Mutations in a minibinder against Csm3

The target is the bacterial CRISPR system Cms endoribonuclease Csm3.

Target sequence: MTTQRKIFGKIKISGKLTLVTGLHIGSSKDFAPIGAVDSVVVRDPLTNRPIIPGSSLKGKLRTLLVKAIDERETGDNSLVGIKEDLPEIKRLFGASEPEIISSRLQFYDLFVDKDSVEKLRDKTDLYLTEIKFENTINRTDSVANPRQLERVPAGANFAFQLIYNVEVQGEVEADFANLAIALKFFHLDYLGGSGTRGYGKVKVAGLKVELLDLQNLTKPTEIDVVKLQSILEESEKYALSL

Starting binder sequence: MSEEEKKREKLIDKTFWLIMRAMVKYPKKMTPEDFEEFAKLYDQAGEAETLEEVREIYKKVKKLRNEVASR

This is the structural model for those sequences.
Amino acid sequence: MTTQRKIFGKIKISGKLTLVTGLHIGSSKDFAPIGAVDSVVVRDPLTNRPIIPGSSLKGKLRTLLVKAIDERETGDNSLVGIKEDLPEIKRLFGASEPEIISSRLQFYDLFVDKDSVEKLRDKTDLYLTEIKFENTINRTDSVANPRQLERVPAGANFAFQLIYNVEVQGEVEADFANLAIALKFFHLDYLGGSGTRGYGKVKVAGLKVELLDLQNLTKPTEIDVVKLQSILEESEKYALSL
Amino acid sequence: MSEEEKKREKLIDKTFWLIMRAMVKYPKKMTPEDFEEFAKLYDQAGEAETLEEVREIYKKVKKLRNEVASR
């Protein structure tokens, strides 16, 4: 039984994630405040800057890819977390069942970039965030509860970054094509829960692909960076029209 | 969550799914104008407040998907 993972190189994917609408992303449910403020923006404890957790990005992209490509998905019964993922999804995002598979994509917390800090610092209620009142009315329940939401304002930019681990050279282009599919739908969807729809719409643009050379002491791997760049750039077309 | 809210949420998710599948299945048949209309309908479904609103959006998505598929 051979279970060893070999990584022949790393590919850095970088770009800019722009908020089209305001974004609030809390930590897990255990850390979300209850009461007048229903969600809290996650912040870096050292800099107090808002962040998008890597786990939130990973979960959203995985869900979108499952819905887009898994032929067993019918729209009535979600496969997310219920059935074994397709091999293509497991290798990109990892798996814990039936066996542990390490993800080829490495996700990081994304931080508000320096330009956005300077642009927003004097224009928000709190450091880089604002408090908004939102009234949710459910006509069938006849309940109207005002909600206060802390959010990062629209127009803020986050530094986007992913690392892709090259494990099987012949699968790299397919893996990038699937990542591009997830990113295409990321531009259409919302980052955040259903109770915050209309918030957290994002655009990822300026994607750059860079091969990080881990093999200074080994034979070169032929990875067509230009092709990979082109594959990801197709996803940016769905973020078009301002 | 009420039964109507549950039905609304399920139909929103199905509407999103239908849009995503159309974009994956018919990329060569889809014009930029078709993509923009699907993106508009996606946003409208996510912002809809009533089940009836979502039903109307779902019908529009199905119609556009069928038109694109038939080209």

Every structure and binding outcome here is a computed prediction, with no experimental measurement behind it.

1. What Gly46 to Tyr and Glu47 to Phe produce is tighter predicted binding. Both original residues, in binder helix 2, only graze the target. The new rings lie against target Tyr190, with Tyr46 also contacting Arg197 and hydrogen-bonding to the Gly198 backbone, and Phe47 resting on Gly198. Covering this loop surface probably helps, though neither mutation is tested alone. Both are carried forward.

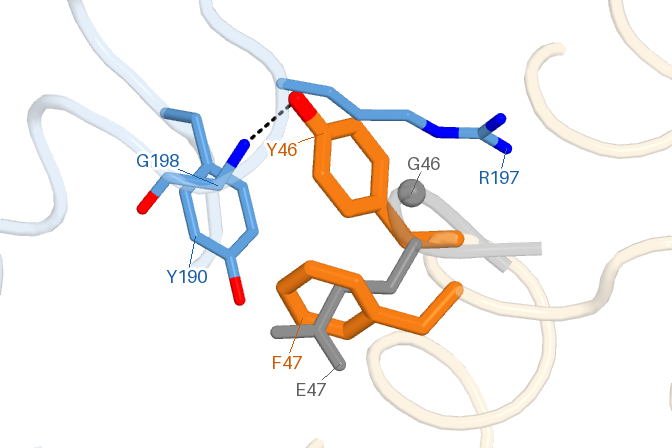
Gly46 to Tyr and Glu47 to Phe beside target Tyr190, Arg197 and Gly198, with old side chains gray, new ones orange and target residues blue. Here and below, any dashes link polar atoms that lie close in one sampled model; the text follows the consensus of the predictions, so the two can differ.

2. Following Arg21 to Gln, the binder is expected to bind about as tightly as the best design so far. In helix 1, the arginine forms a salt bridge with target Glu71 and a hydrogen bond to the Ala68 backbone. Glutamine merely brushes target Lys67 and Ala68, which suggests that those polar bonds add little. Arg21 stays.

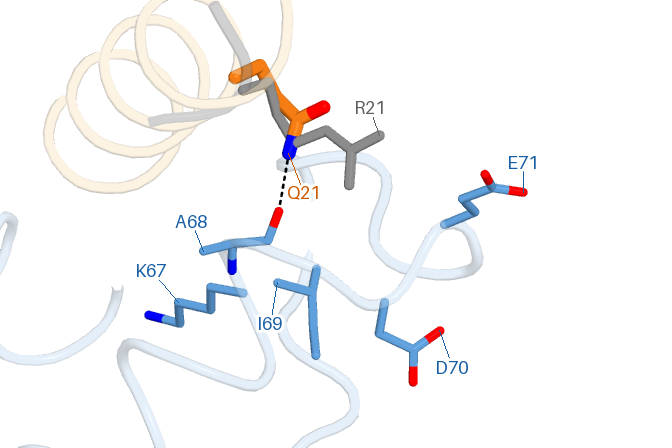
Arg21 to Gln, with target residues Lys67 through Glu71.

3. Ile12 to Phe with Ala39 to Tyr: a worse binder, by prediction. In helix 1, Phe12 loses the faint contact isoleucine has with target Arg197. In helix 2, Tyr39 reaches beyond target Leu240 to Leu188 and Tyr238, while binder Phe35 loses Leu188. The large ring may crowd its neighbor, although Phe12 could also be responsible. Neither is kept.

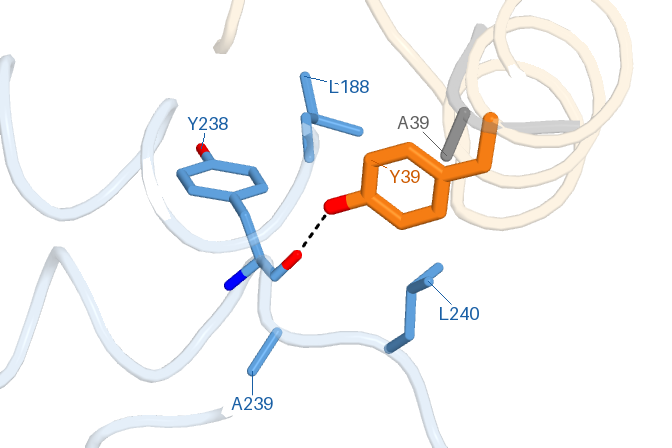
Ala39 to Tyr, with target Leu188, Tyr238, Ala239 and Leu240.

4. What Glu49 to Asp produces is essentially unaltered predicted binding. This binder loop position goes from no lasting contact to salt bridges with target Arg139 and Arg197. Exposed charge pairs must compete with water, which may explain the lack of benefit. Glu49 stays.

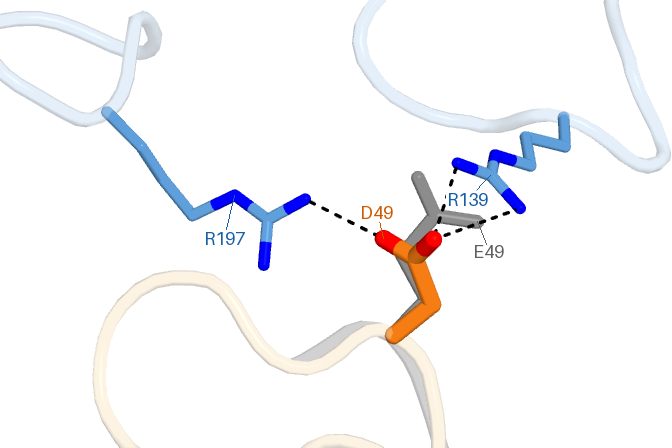
Glu49 to Asp, with target Arg139 and Arg197.

5. Following Asp13 to Tyr, Arg21 to Gln and Tyr42 to Glu, the binder is predicted to bind far less tightly. The complex cannot be modelled reliably, so the new contacts are unknown. Beforehand, Asp13 hydrogen-bonds to target Asn77, and Tyr42 in helix 2 lightly meets Leu188, Asp189 and Tyr190. Since Gln21 alone is tolerated, suspicion falls on the bulk of Tyr13 or on repulsion between Glu42 and target Asp189. All are discarded.

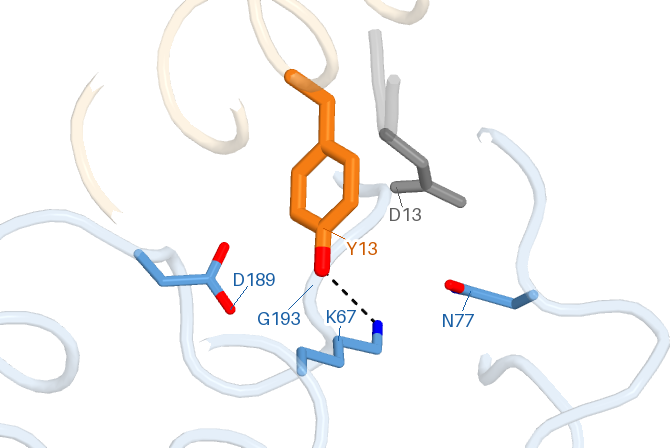
Asp13 to Tyr, with target Lys67, Asn77, Asp189 and Gly193.

6. Trp17 to Gln, Phe35 to Leu and Tyr46 to Glu: a much worse binder in the model. Trp17 in helix 1 spans target Lys67, Glu73, Thr74 and Gly75, a stretch that glutamine hardly reaches. Leu35 keeps target Tyr238 but loses Leu188, and Glu46 keeps Tyr190 but gives up Arg197 and Gly198. Lost nonpolar contact at several sites is a plausible cause, and the variant is dropped.

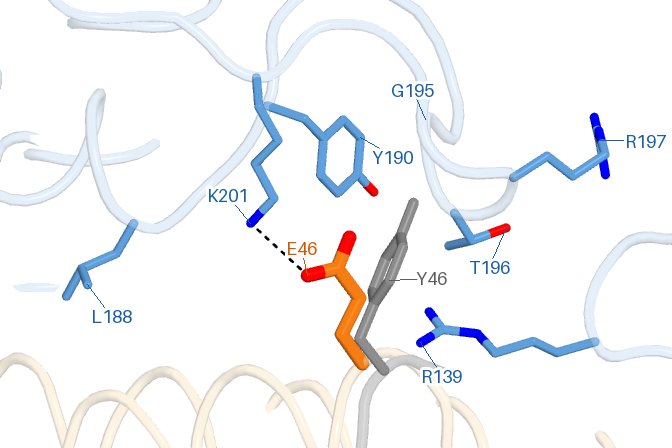
Tyr46 to Glu, with target Arg139, Leu188, Tyr190, Gly195, Thr196, Arg197 and Lys201.

7. What Phe16 to Gln, Tyr46 to Gly and Phe47 to Gln produce is roughly unchanged predicted binding. Position 16 in helix 1 loses its packing against target Leu64, Leu188 and Asp189, and positions 46 and 47 now only skim the loop around Tyr190 and Arg197. However, the binder repositions, so that its Asp13 pairs with target Lys67 and its Met20 meets Leu64. These gains may compensate, and the rings appear dispensable in this pose. The mutations are not kept.

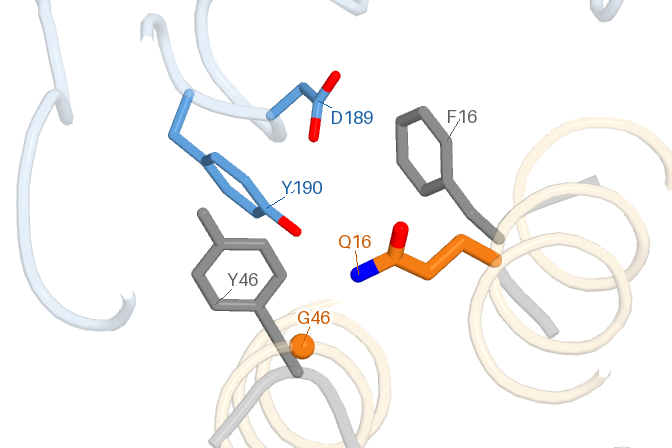
Tyr46 to Gly and Phe16 to Gln near target Asp189 and Tyr190, with the old binder laid onto the new pose.

8. Following Ala39 to Val, the binder is expected to bind more tightly. The position exchanges contact with target Leu240 for a light touch on Leu188. Elsewhere, binder Met23 gains target Tyr238, and binder Arg21 and Ala48 gain hydrogen bonds involving the backbone. Valine's own contact is slight, so it may act by seating the helices better without the bulk of tyrosine. Val39 is carried forward.

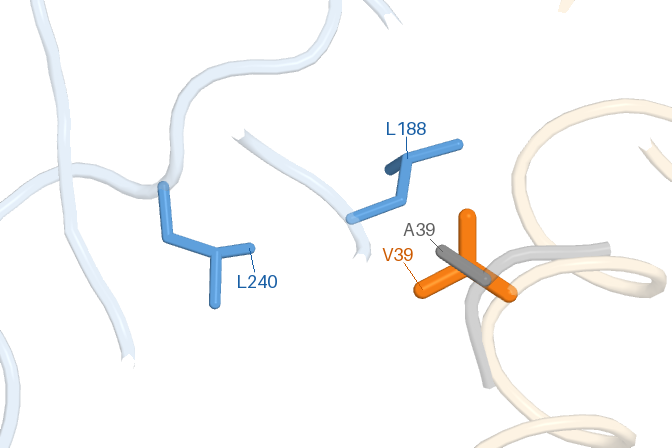
Ala39 to Val, with target Leu188 and Leu240.

9. Trp17 to Ile, Leu41 to Tyr and Glu56 to Ala: a far better binder, as computed. Ile17 retains only target Lys67 from the tryptophan's broad footprint. Positions 41 (helix 2) and 56 (helix 3) make no persistent target contact before or after. The binder shifts, its Asp13 forming a salt bridge with target Lys67 and its Arg21 settling against Ala68 and Glu71, while its Phe16 leaves Leu188 and Asp189. Removing the large ring may permit this fit, but the other mutations could contribute through the binder's fold. All three are carried forward.

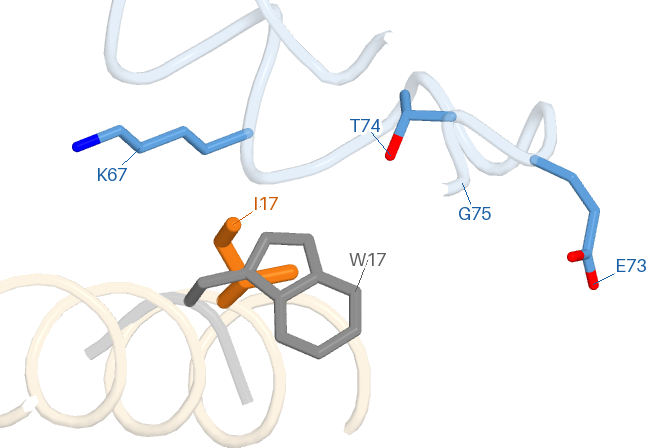
Trp17 to Ile, with target Lys67, Glu73, Thr74 and Gly75.

10. What Asp13 to Asn and Met20 to Trp produce is much weaker predicted binding. Asn13 replaces the salt bridge to target Lys67 with hydrogen bonds to Lys67 and the Asn77 backbone. Trp20, in helix 1, keeps methionine's contacts with target Lys67, Ala68 and Phe185 and adds Leu64. The lost charge, or a rigid ring where a flexible chain fits, could account for the decline. Neither is kept.

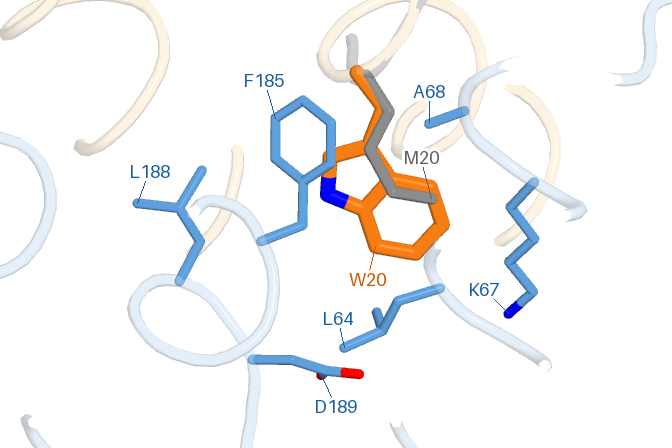
Met20 to Trp, with target Leu64, Lys67, Ala68, Phe185, Leu188 and Asp189.

11. Following Val61 to Ala, the binder should bind about as tightly as the best design so far. Neither residue at this helix 3 position makes lasting contact with the target. Small changes along helix 1, including a salt bridge from binder Lys14 to target Asp76, bring no evident net gain. Val61 stays.

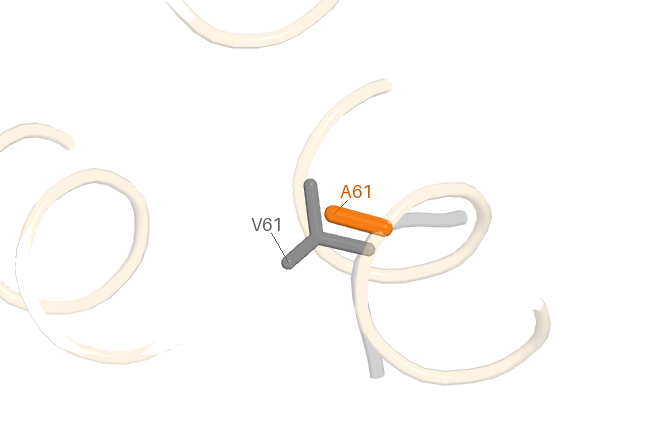
Val61 to Ala, with no target residue near enough to be drawn.

12. Asp43 to Asn, Tyr46 to Phe and Glu49 to Gly: a worse binder, by prediction. Asn43 in helix 2 still hydrogen-bonds to target Tyr190 but loses the salt bridge to Lys201. Phe46 preserves the ring contacts but, lacking a hydroxyl, loses the bond to the target's Gly198 backbone. Position 49 remains marginal. The lost polar bonds may matter, as may glycine's added loop flexibility. The variant is dropped.

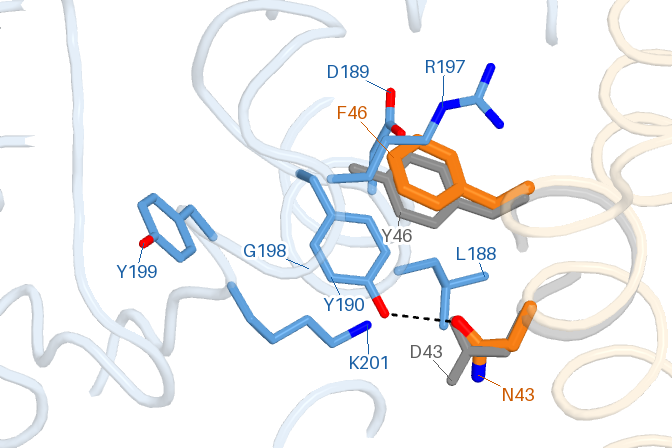
Tyr46 to Phe and Asp43 to Asn, with target Leu188 through Tyr190, Arg197 through Tyr199, and Lys201.

13. What Ile17 to Thr, Phe35 to Tyr and Tyr42 to Phe produce is weaker predicted binding. The smaller, more polar Thr17 scarcely reaches target Lys67, while Tyr35 keeps Tyr238. Phe42 still lies against target Leu188 and Asp189 but cannot hydrogen-bond to the aspartate. Either loss could contribute, as could the new hydroxyl at 35. None is kept.

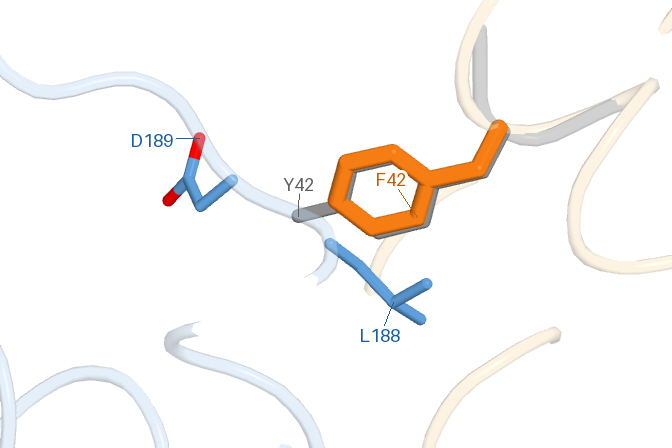
Tyr42 to Phe, with target Leu188 and Asp189.

14. Following Phe35 to Tyr and Phe47 to Trp, the binder is expected to bind less tightly. Tyr35 again keeps target Tyr238. Trp47 stays against target Arg197 and Gly198 but loses Tyr190 and the backbone hydrogen bond to Arg197. The larger ring may fit this loop poorly, although Tyr35 is common to this variant and the previous one. Both phenylalanines stay.

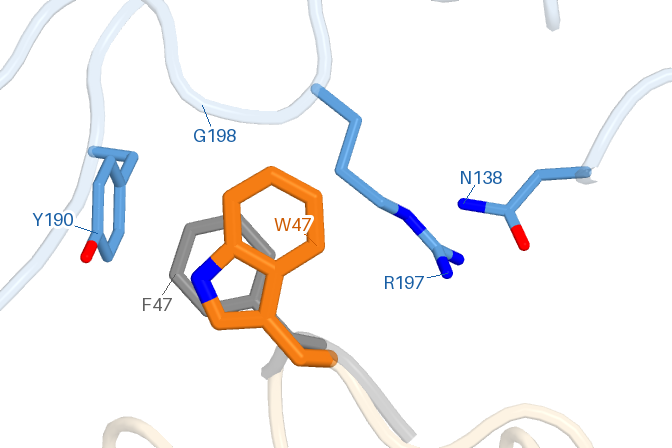
Phe47 to Trp, with target Asn138, Tyr190, Arg197 and Gly198.

15. Arg21 to Gln, now on the current design: no appreciable change in predicted binding. Glutamine preserves the arginine's hydrogen bonds to the backbone of target Lys67 and Asp70, adds one to Glu73 and loses contact with Glu71. As in variant 2, a positive charge seems unnecessary here. Arg21 is retained.

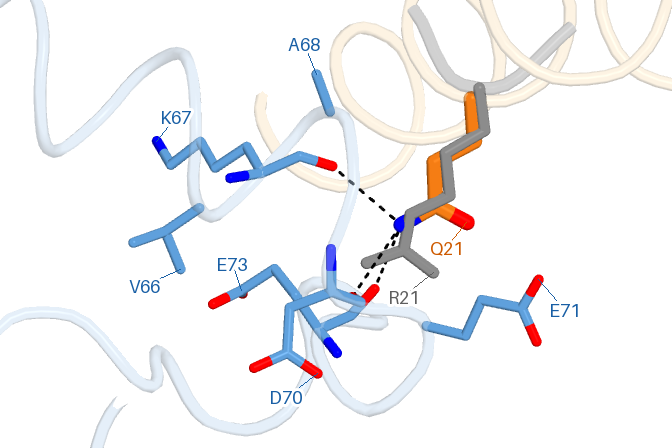
Arg21 to Gln, with target Val66, Lys67, Ala68, Asp70, Glu71 and Glu73.

16. What Ile17 to Leu, Lys25 to Thr and Glu49 to His produce is far weaker predicted binding. Leu17 extends past target Lys67 to Glu73 and Thr74, Thr25 in helix 1 loses lysine's salt bridge to Glu71, and His49 remains peripheral. Binder Arg21 also loses its packing against target Ala68 and Glu71, and binder Met23 leaves Tyr238. Helix 1 may be less well seated, though no single cause is isolated. All are discarded.

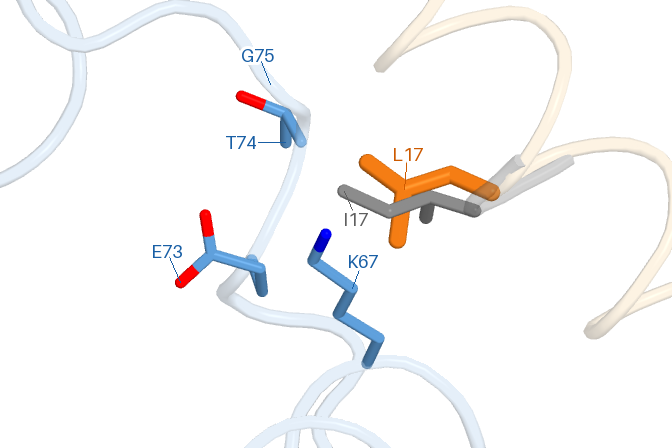
Ile17 to Leu, with target Lys67, Glu73, Thr74 and Gly75.

17. Following Met20 to His and Phe35 to Ala, the binder is predicted to bind much less tightly. Both positions keep their target partners: Lys67, Ala68 and Phe185 for His20, and Tyr238 for Ala35. Histidine is more polar, however, and alanine offers far less surface, so hydrophobic packing probably suffers. Binder Arg21 and Met23 lose the same packing as in variant 16. Neither mutation is kept.

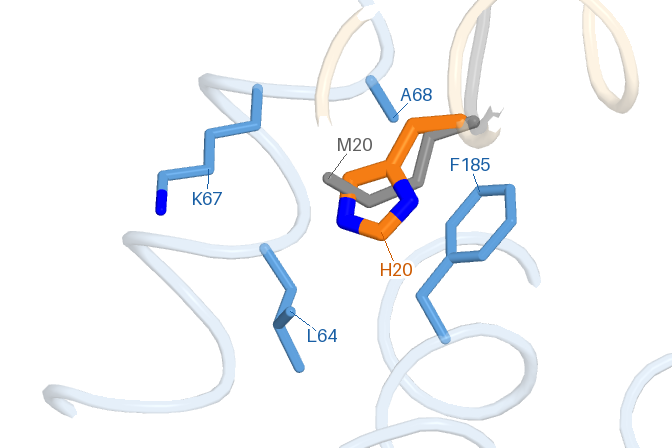
Met20 to His, with target Leu64, Lys67, Ala68 and Phe185.

The best design overall is variant 9, which carries Trp17 to Ile, Ala39 to Val, Leu41 to Tyr, Gly46 to Tyr, Glu47 to Phe and Glu56 to Ala. It is predicted to bind far better than the starting design, with a confidently modelled interface.

Final binder sequence: MSEEEKKREKLIDKTFILIMRAMVKYPKKMTPEDFEEFVKYYDQAYFAETLEEVRAIYKKVKKLRNEVASR

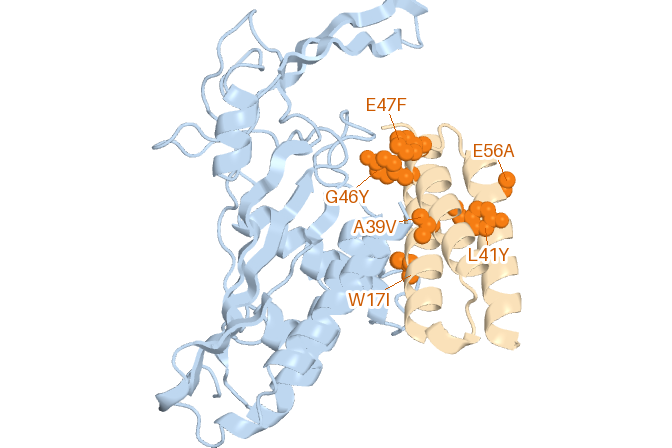
The whole final complex, with the target pale blue, the binder pale orange and side chains that differ from the start as orange spheres.

The predictions favor a hydrophobic center, with binder Met20, Met23, Val24, Phe35 and Val39 covering target Ala68, Phe185, Leu188 and Tyr238. Valine at 39 is the only improvement traced to a single mutation. Beside target Lys67 they favor a compact, branched isoleucine at 17 and an acid at 13, with lysine at 25 facing target Glu71. Position 21 accepts arginine or glutamine.

Along helix 2, the favored arrangement has binder Tyr42 hydrogen-bonded to target Asp189, binder Asp43 paired with Lys201, and binder Tyr46 and Phe47 against Tyr190, Arg197 and Gly198, although a shifted pose manages without the last two rings. Changes to avoid, with the caveat that each is seen only in combination, are tryptophan or histidine at 20, replacing Phe35, oversized rings at 39 or 47, and removing the charges at 13, 25 and 43 or the hydroxyls at 42 and 46. Additional peripheral salt bridges bring no predicted gain in these variants.